Much of this site on a Mutator family transposase from the Bacteroidota/Chlorobiota group is greasy, with phenylalanines and leucines lying among charged side chains and loops. The chemical problem is to cover the hydrophobic surface without stranding polar groups away from water.

The target's sequence: MTKKEQTEFEKKVLEQFMSGKNLFGEGGAFAPMLKNVIEKALEAEMDGHLDEGERAKGNKRNGKGKKTLKSGFGTFDIDTPQDRQSSFEPELVKKRQTILADNLSEKIIGLYGLGMSYRDISSHLSIYS

The starting design, a 63-residue minibinder with two helices: MRRERLFLAELRAQMRLFLAAAEAAESPGDDPDEAFARMLVTLRPIQRAQRRFRRYRRRLRRA

Structure prediction before any mutation:
């Protein structure tokens, strides 16, 4: 992120904070940041999915879908990569939607604060779900 | 007001923590889910700061 982009982001956050507007969700200053992080990770997951074997079958990227994520940090849309074979199943969206859920994200964030790994937390939550 | 400056100083510090965590989450190491969760951890103090600021503003109007 460039210094100019950081300055614009900070200015928007300060404006929204002082005026009492939502910092999160559609129109909030943090929504594009969260969207970008998730979308970059999805593209990386698709890159890994399209390995030598998949490419040998003729599989490749085939446009983008959209998904609405609901979270304790607002609701926002993400672009999801699609493949020609329709075999890509993004685990990252499933896992992060669980983390983003309002009630569950508070618990997950608390467990990270106690030093648990994501794998330990995921195992733990299968008992409480 | 002096109190508003303190709220803004806290917010700026928390924004810097968020930006660092977000950059790490864009290029995560071995555990991208952990990097993402750590980024979300930096947002809770920002949410709490705005709630505290709104309460402060309401009390000024009542006084």
């Amino acid at each position: 992120m460039t210094k100019k982009e950081q300055t614009e982001f900070e200015k928007k956050v300060l404006e929204q904070f002082m005026s009492g507007k939502n910092l999160f969700g559609e129109g909030g200053a943090f929504a594009p940041m969260l969207k970008n992080v998730i979308e970059k990770a999805l593209e990386a997951e698709m890159d890994g999915h399209l390995d030598e074997g998949e490419r040998a079958k003729g599989n490749k990227r085939n446009g983008k879908g959209k998904k609405t994520l609901k979270s304790g940090f607002g609701t926002f849309d993400i672009d999801t990569p699609q493949d020609r074979q329709s075999s890509f199943e993004p685990e990252l969206v499933k896992k992060r939607q669980t983390i983003l859920a309002d009630n569950l994200s508070e618990k997950i964030i608390g467990l990270y604060g106690l030093g648990m790994s994501y794998r330990d937390i995921s195992s733990h939550l299968s008992i409480y779900s | 007001m002096r109190r508003e400056r303190l709220f803004l100083a806290e917010l700026r510090a928390q924004m810097r923590l968020f930006l660092a965590a977000a950059e790490a989450a864009e290029s995560p190491g071995d555990d991208p889910d952990e990097a993402f969760a750590r980024m979300l951890v930096t947002l809770r103090p920002i949410q709490r700061a705005q709630r505290r600021f709104r309460r402060y503003r309401r009390r000024l109007r009542r006084a």

All structures here are computed, and every binding outcome is a prediction from them, not a measurement. Each variant is built on the incumbent, the best design so far, and compared with it. Swapped residues always belong to the binder.

Problem: Ala13, in the first helix, has no steady target contact. Is arginine in its place an improvement?

Solution: No, predicted binding is on par. Arginine finds no lasting partner either, so its charge probably stays in water.

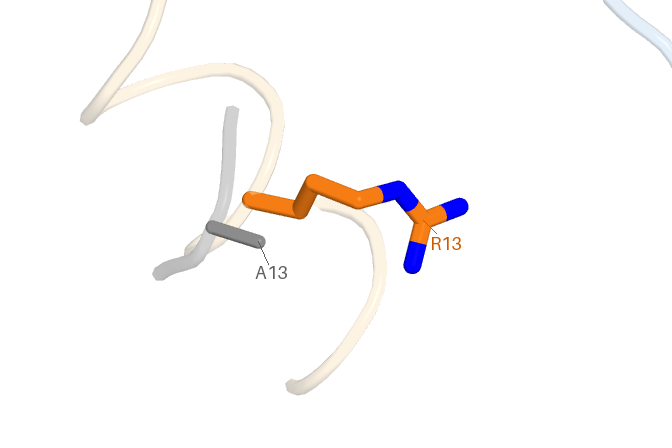
Arginine in place of Ala13, with the old side chain gray and the new orange; target residues, blue in close-ups, are too distant to appear. The close-ups each come from a single predicted structure, whose polar contacts are dashed; only those that persist from model to model count as bonds in the text.

Problem: Loop residue Asp31 has no steady contact, while Gln47, in the second helix, rests on target Phe24 and Phe73. Are leucine at 31 and lysine at 47 tolerated together?

Solution: No, predicted affinity is lost. Leucine finds no partner; lysine keeps both rings and hydrogen-bonds to the target's Gly72 backbone. Charge beside aromatic surface may be costly, but neither swap is tested alone.

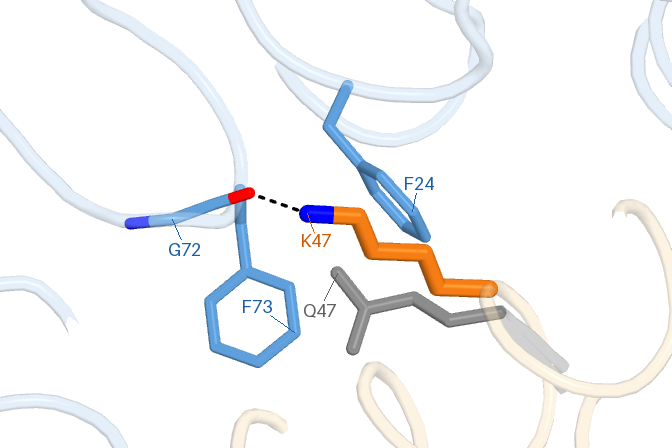
Lysine in place of Gln47, with target Phe24, Gly72 and Phe73.

Problem: First-helix Leu11 lies against target Val13, Leu14 and Phe17. What is expected of isoleucine in its place?

Solution: Probably unchanged binding. Isoleucine retains only Phe17, but binder Arg12 now reaches target Leu14, perhaps compensating.

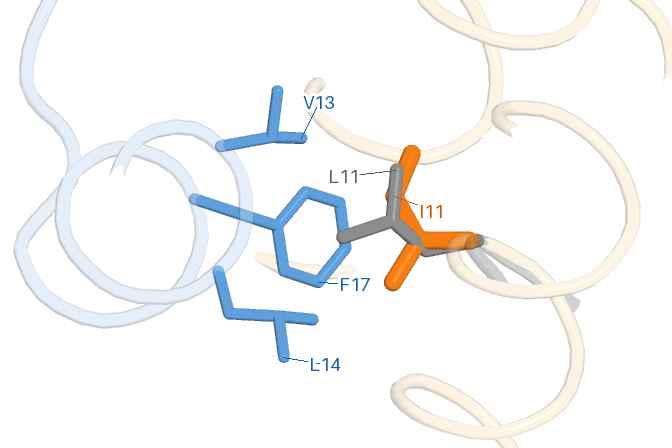
Isoleucine in place of Leu11, with target Val13, Leu14 and Phe17.

Problem: First-helix Leu8 touches target Met18, and Asp33, early in the second helix, forms a salt bridge with target Lys95. Do isoleucine at 8 and glycine at 33 improve on the incumbent?

Solution: Yes, predicted binding improves, and this variant becomes the incumbent. Isoleucine adds target Leu14 to Met18. Glycine gives up the salt bridge and only grazes the target, while binder Pro32 and Phe36 gain target Glu45 and Leu92, respectively. Removing a side chain may let this end settle differently, though the credit cannot be divided between the swaps.

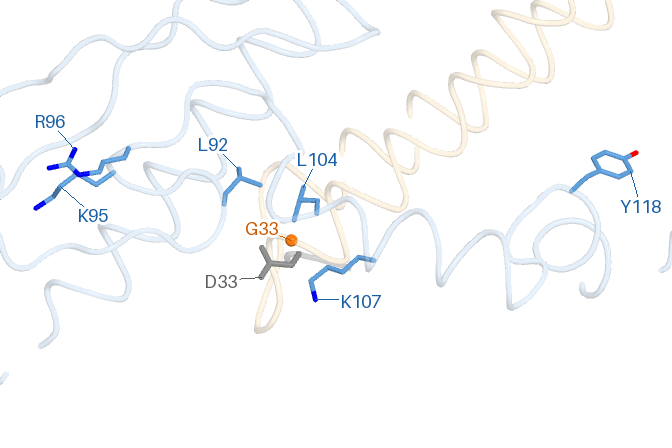
Glycine in place of Asp33, with target Leu92, Lys95, Leu104 and Lys107.

Problem: Leu11 touches target Val13, Leu14 and Phe17; second-helix Arg54 hydrogen-bonds to target Asn22 and the Gly20 and Lys21 backbone. Are phenylalanine at 11 and isoleucine at 54 tolerated?

Solution: No, predicted affinity falls sharply and the binder shifts. Phenylalanine trades Leu14 for Leu23, and isoleucine merely touches Gly20. Its hydrocarbon side chain cannot replace arginine's hydrogen bonds, although the bulkier ring may also contribute.

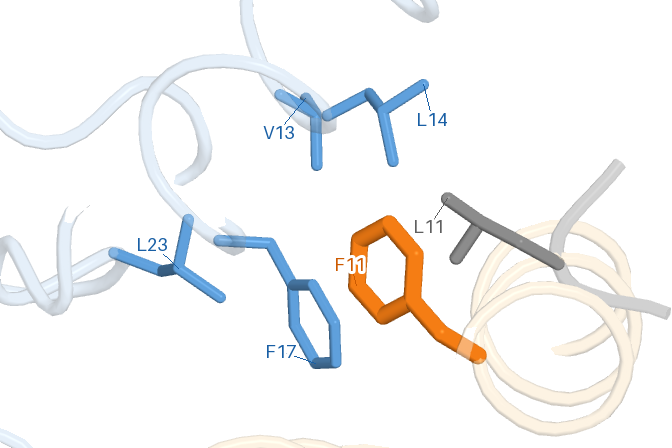
Phenylalanine in place of Leu11, with target Val13, Leu14, Phe17 and Leu23.

Problem: In the binder's loop, Pro28 brushes target Ala44, and Asp31 now pairs with target Lys107 while lying near the like-charged Glu91. What is expected of isoleucine at 28 with glutamate at 31?

Solution: Probably diminished binding. The binder moves, and neither new residue holds a contact. Losing proline's rigidity or the salt bridge could be responsible.

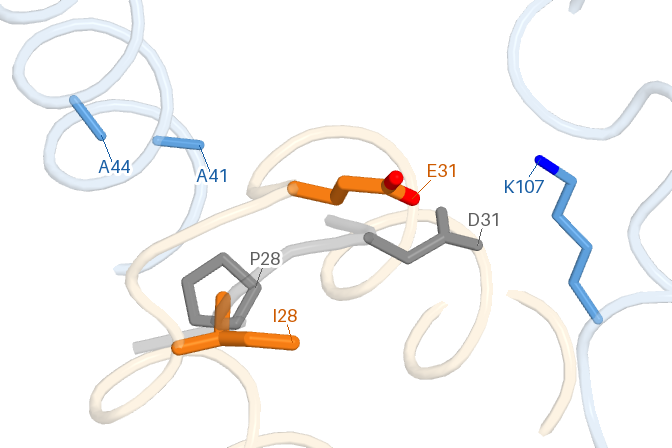
Isoleucine in place of Pro28 and glutamate in place of Asp31, with target Ala41, Ala44 and Lys107.

Problem: Second-helix Val41 sits against target Leu111 and Tyr112. Is glutamate in its place an improvement?

Solution: No, it is a predicted step backward. Glutamate holds neither contact, probably because a carboxylate prefers water to this hydrophobic patch.

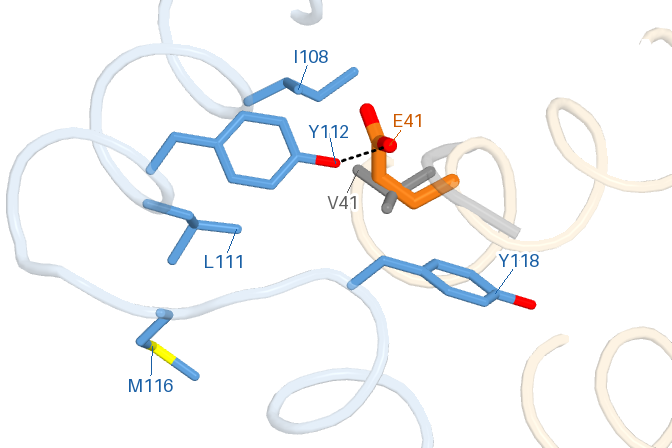
Glutamate in place of Val41, with target Ile108, Leu111 and Tyr112.

Problem: First-helix Met15 meets target Glu10 and Val13. Is threonine in its place tolerated?

Solution: Yes, with predicted affinity about the same. Threonine touches target Phe9 instead, suggesting that methionine's length is dispensable.

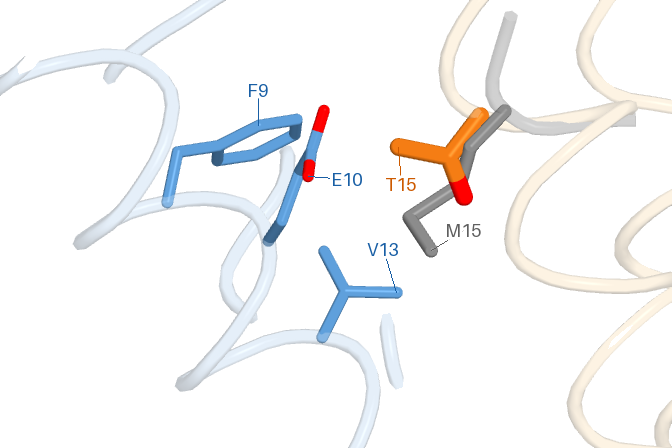
Threonine in place of Met15, with target Phe9, Glu10 and Val13.

Problem: Second-helix Phe36 nestles among target Val37, Ile38, Leu92, Leu100 and Leu104. What is expected of histidine in its place?

Solution: Probably weaker binding. Of those partners histidine keeps only Val37, and the binder repositions. A smaller, more polar ring seems a poor match for this aliphatic pocket.

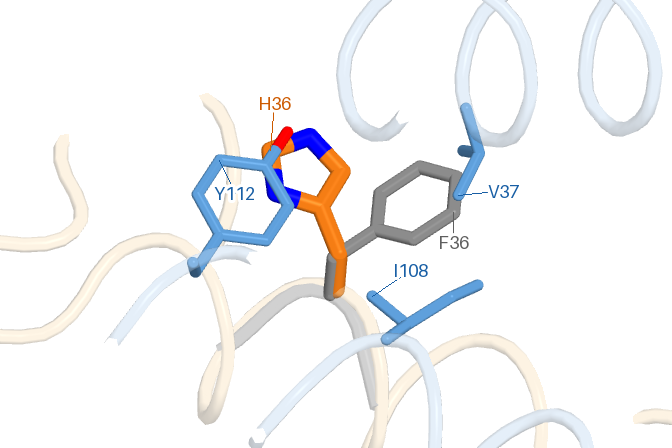
Histidine in place of Phe36 in overlaid models, with target Val37, Ile108 and Tyr112.

Problem: Second-helix Gln50 touches target Phe17 and Leu23 and hydrogen-bonds to the Gln16 and Lys21 backbone. Is asparagine in its place an improvement?

Solution: Yes, a predicted improvement, making this the incumbent. Asparagine keeps the packing and now bonds to the backbone of Lys21 and Leu23. One carbon shorter, it may fit this target loop with less flexibility to surrender.

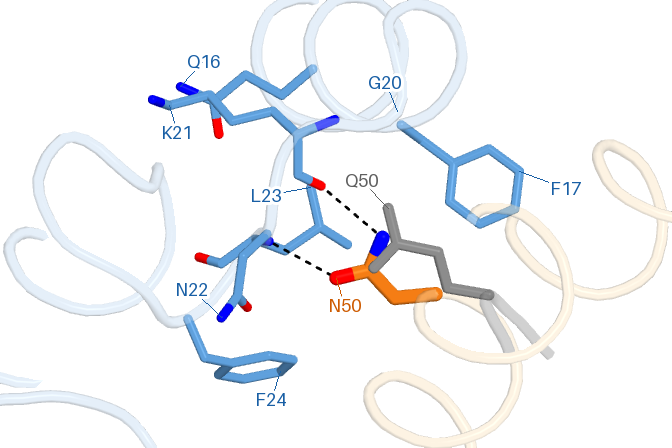
Asparagine in place of Gln50, with target Gln16, Phe17, Lys21 and Leu23.

Problem: First-helix Leu17 leans on target Tyr118. Is arginine in its place tolerated?

Solution: Yes, modelled affinity holds. Arginine has no steady partner, suggesting that the tyrosine contact is peripheral.

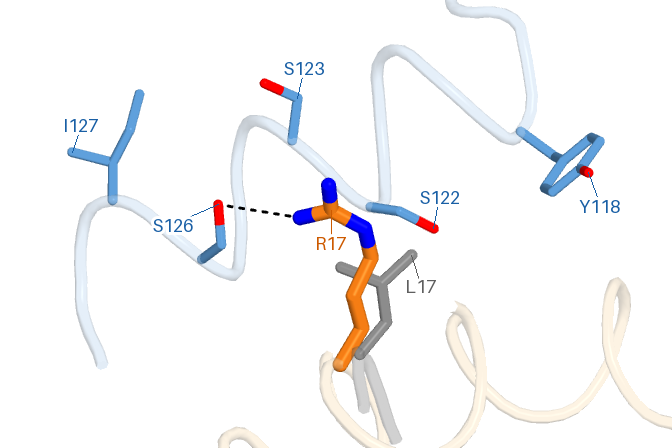
Arginine in place of Leu17, with target Tyr118, Ser122 and Ser123.

Problem: First-helix Leu19 contacts target Phe9 and Glu10. What is expected of methionine in its place?

Solution: Probably little change in binding. Methionine keeps Phe9 and exchanges Glu10 for Gln6 and Met33, apparently an even trade between similar hydrophobic chains.

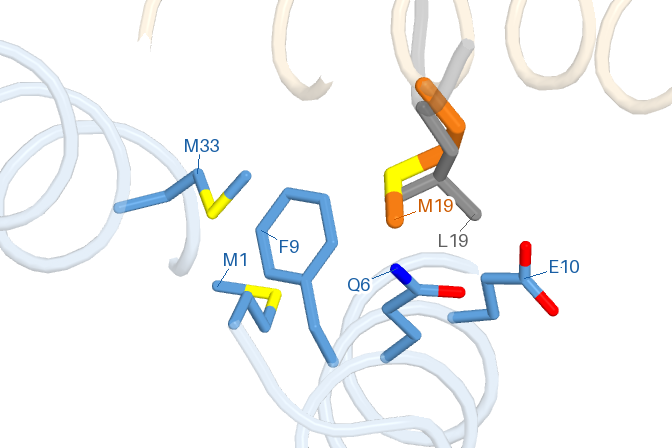
Methionine in place of Leu19, with target Gln6, Phe9, Glu10 and Met33.

Problem: Second-helix Phe53 covers target Phe17 and Met18. Does tyrosine in its place improve on the incumbent?

Solution: No, the two are predicted to bind about equally. The ring keeps both partners, and the added hydroxyl gains no hydrogen bond to the target.

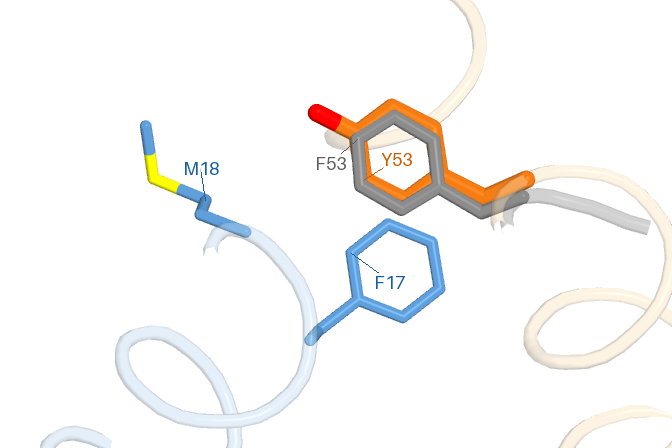
Tyrosine in place of Phe53, with target Phe17 and Met18.

Problem: Midway along the second helix, Leu43 sits among target Phe24, Phe30, Leu34 and Phe73, while Arg44 touches Phe73 and hydrogen-bonds to Tyr112. Are phenylalanine at 43 and glutamate at 44 tolerated?

Solution: No, much predicted affinity is lost, and the binder is displaced. Phenylalanine keeps leucine's partners and adds Met33; glutamate loses Tyr112 and only skims Phe73 and Asp102. Crowding or an acid near the target's aspartate could explain it. The lost hydrogen bond alone seems insufficient, since it also vanishes in variants that hold level.

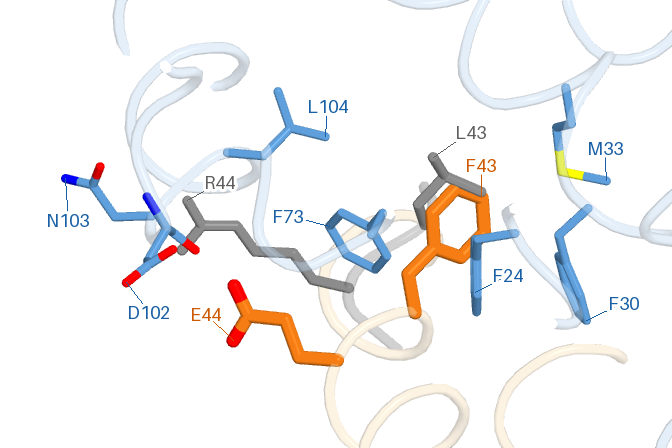
Phenylalanine in place of Leu43 and glutamate in place of Arg44, with target Phe24, Phe30, Phe73 and Asp102.

Problem: In the first helix, Phe18 meets target Phe9, Phe30 and Met33, while Glu26 touches Val37 and Lys40 and hydrogen-bonds to the Met1 backbone. What is expected of arginine at 18 with proline at 26?

Solution: Probably greatly diminished binding. No reliable bound arrangement emerges, so new contacts are unknown. Arginine could bring charge into a greasy cluster, and proline could distort the helix.

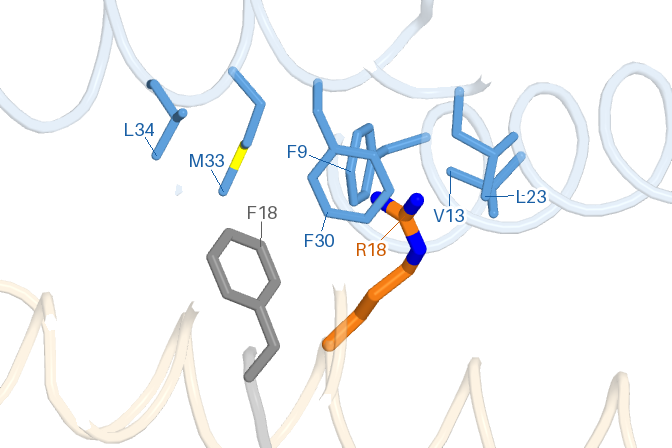
Arginine in place of Phe18, overlaid on the incumbent's pose, with target Phe9, Phe30 and Met33.

Problem: Ala13 has no steady partner, and Glu26 lies against target Met1, Val37 and Lys40. Are valine at 13 and tyrosine at 26 an improvement?

Solution: No, predicted binding declines. Valine stays unengaged, while tyrosine adds target Met33 and a hydrogen bond to Asn36. Binder Val41, however, loses target Leu111 and Tyr112, so the local gain may cost packing elsewhere; which swap is responsible remains open.

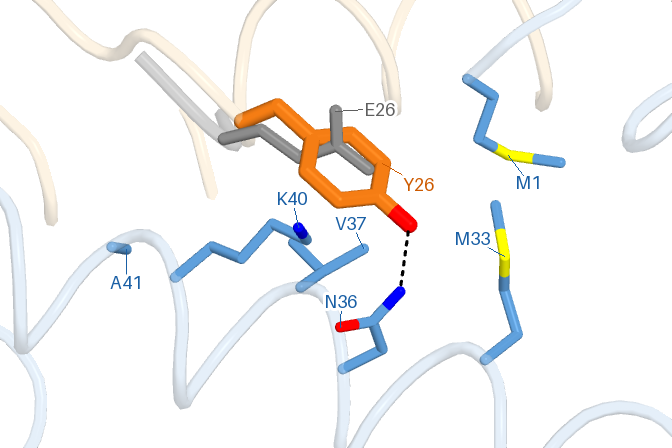
Tyrosine in place of Glu26, with target Met1, Met33, Asn36, Val37 and Lys40.

Problem: Late in the second helix, Arg57 touches target Ser19 and Gly20 and hydrogen-bonds to the Met18 backbone. Is histidine in its place tolerated?

Solution: Yes, computed affinity is essentially unchanged. Histidine keeps the packing without the hydrogen bond, which probably contributes little at this edge.

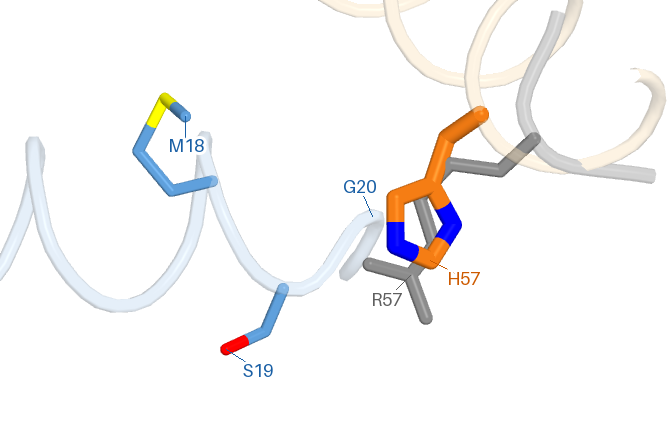
Histidine in place of Arg57, with target Met18, Ser19 and Gly20.

Problem: Second-helix Thr42 has no steady contact, while Leu43 meets target Phe24, Phe30, Leu34 and Phe73. What is expected of proline at 42 with lysine at 43?

Solution: Probably far weaker binding, with no trustworthy placement on the target. Proline breaks a helix's backbone hydrogen bonding, and lysine would bury a charge; either might suffice.

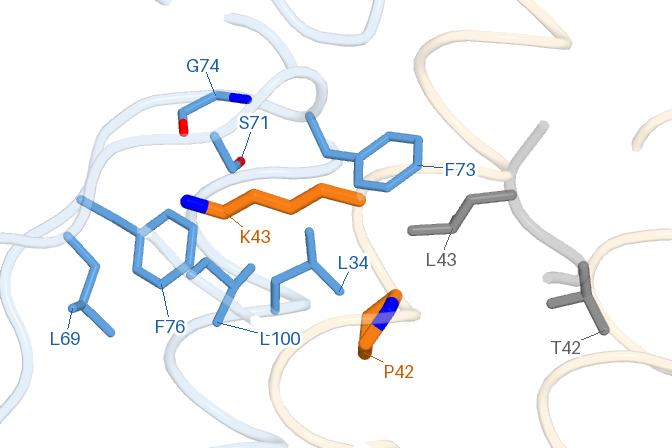
Proline in place of Thr42 and lysine in place of Leu43, overlaid on the incumbent's pose, with target Leu34, Phe73 and Leu100.

Problem: In the first helix, Met15 now touches target Phe9, Glu10, Val13 and Phe30, while Ala21 has no steady partner. Are phenylalanine at 15 and valine at 21 an improvement?

Solution: No, they are a large predicted step backward. Phenylalanine keeps methionine's partners and valine gains none, but the binder shifts and its Phe18 loses target Phe9. The contacts do not settle why, though added bulk at either position could disturb the fit.

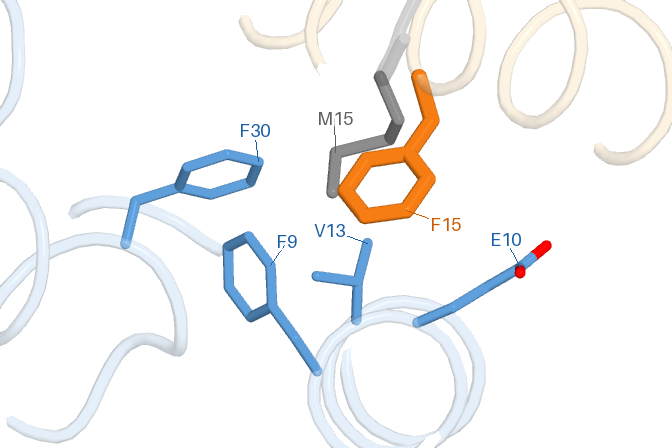
Phenylalanine in place of Met15, with target Phe9, Glu10, Val13 and Phe30.

The best design carries isoleucine in place of Leu8, glycine in place of Asp33 and asparagine in place of Gln50. Its interface is modelled with confidence, and it is predicted to bind far better than the start.

Its sequence: MRRERLFIAELRAQMRLFLAAAEAAESPGDDPGEAFARMLVTLRPIQRANRRFRRYRRRLRRA

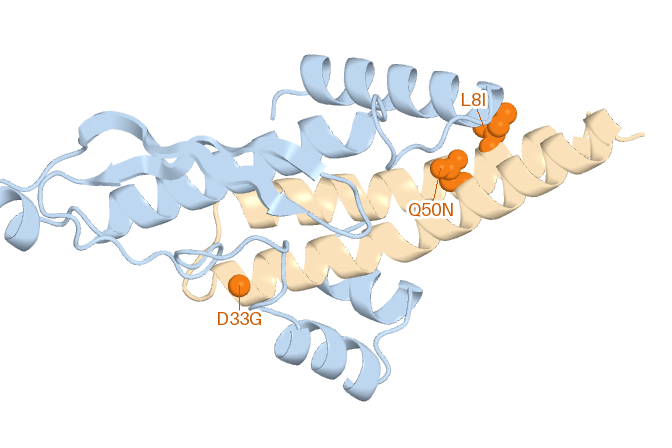
The final complex, with the target pale blue, the binder pale orange and the changed side chains as orange spheres.

The predictions favor a hydrophobic core on the binder: Phe36 in the target's aliphatic pocket, Val41 against target Leu111 and Tyr112, and, on evidence from paired swaps, Phe18 and Leu43 around target Phe30. Binder positions 8, 11 and 53 cover the target's Phe17 and Met18 patch, with branched aliphatic chains at the first two and a ring at the last. The target loop from Gly20 to Leu23 appears to want hydrogen-bonding partners, a short amide at binder 50 and probably arginine at 54. Glycine at 33 is favored in combination with isoleucine at 8.

Binder positions 13, 17, 19 and 57 accept some variation. The predictions argue against charge or polarity in the hydrophobic core and, less certainly, against proline within helices, larger rings at 11, 15, 26 or 43, an acid at 44, lysine at 47, and altering the loop at 28 and 31. Extra contacts alone do not guarantee better predicted binding.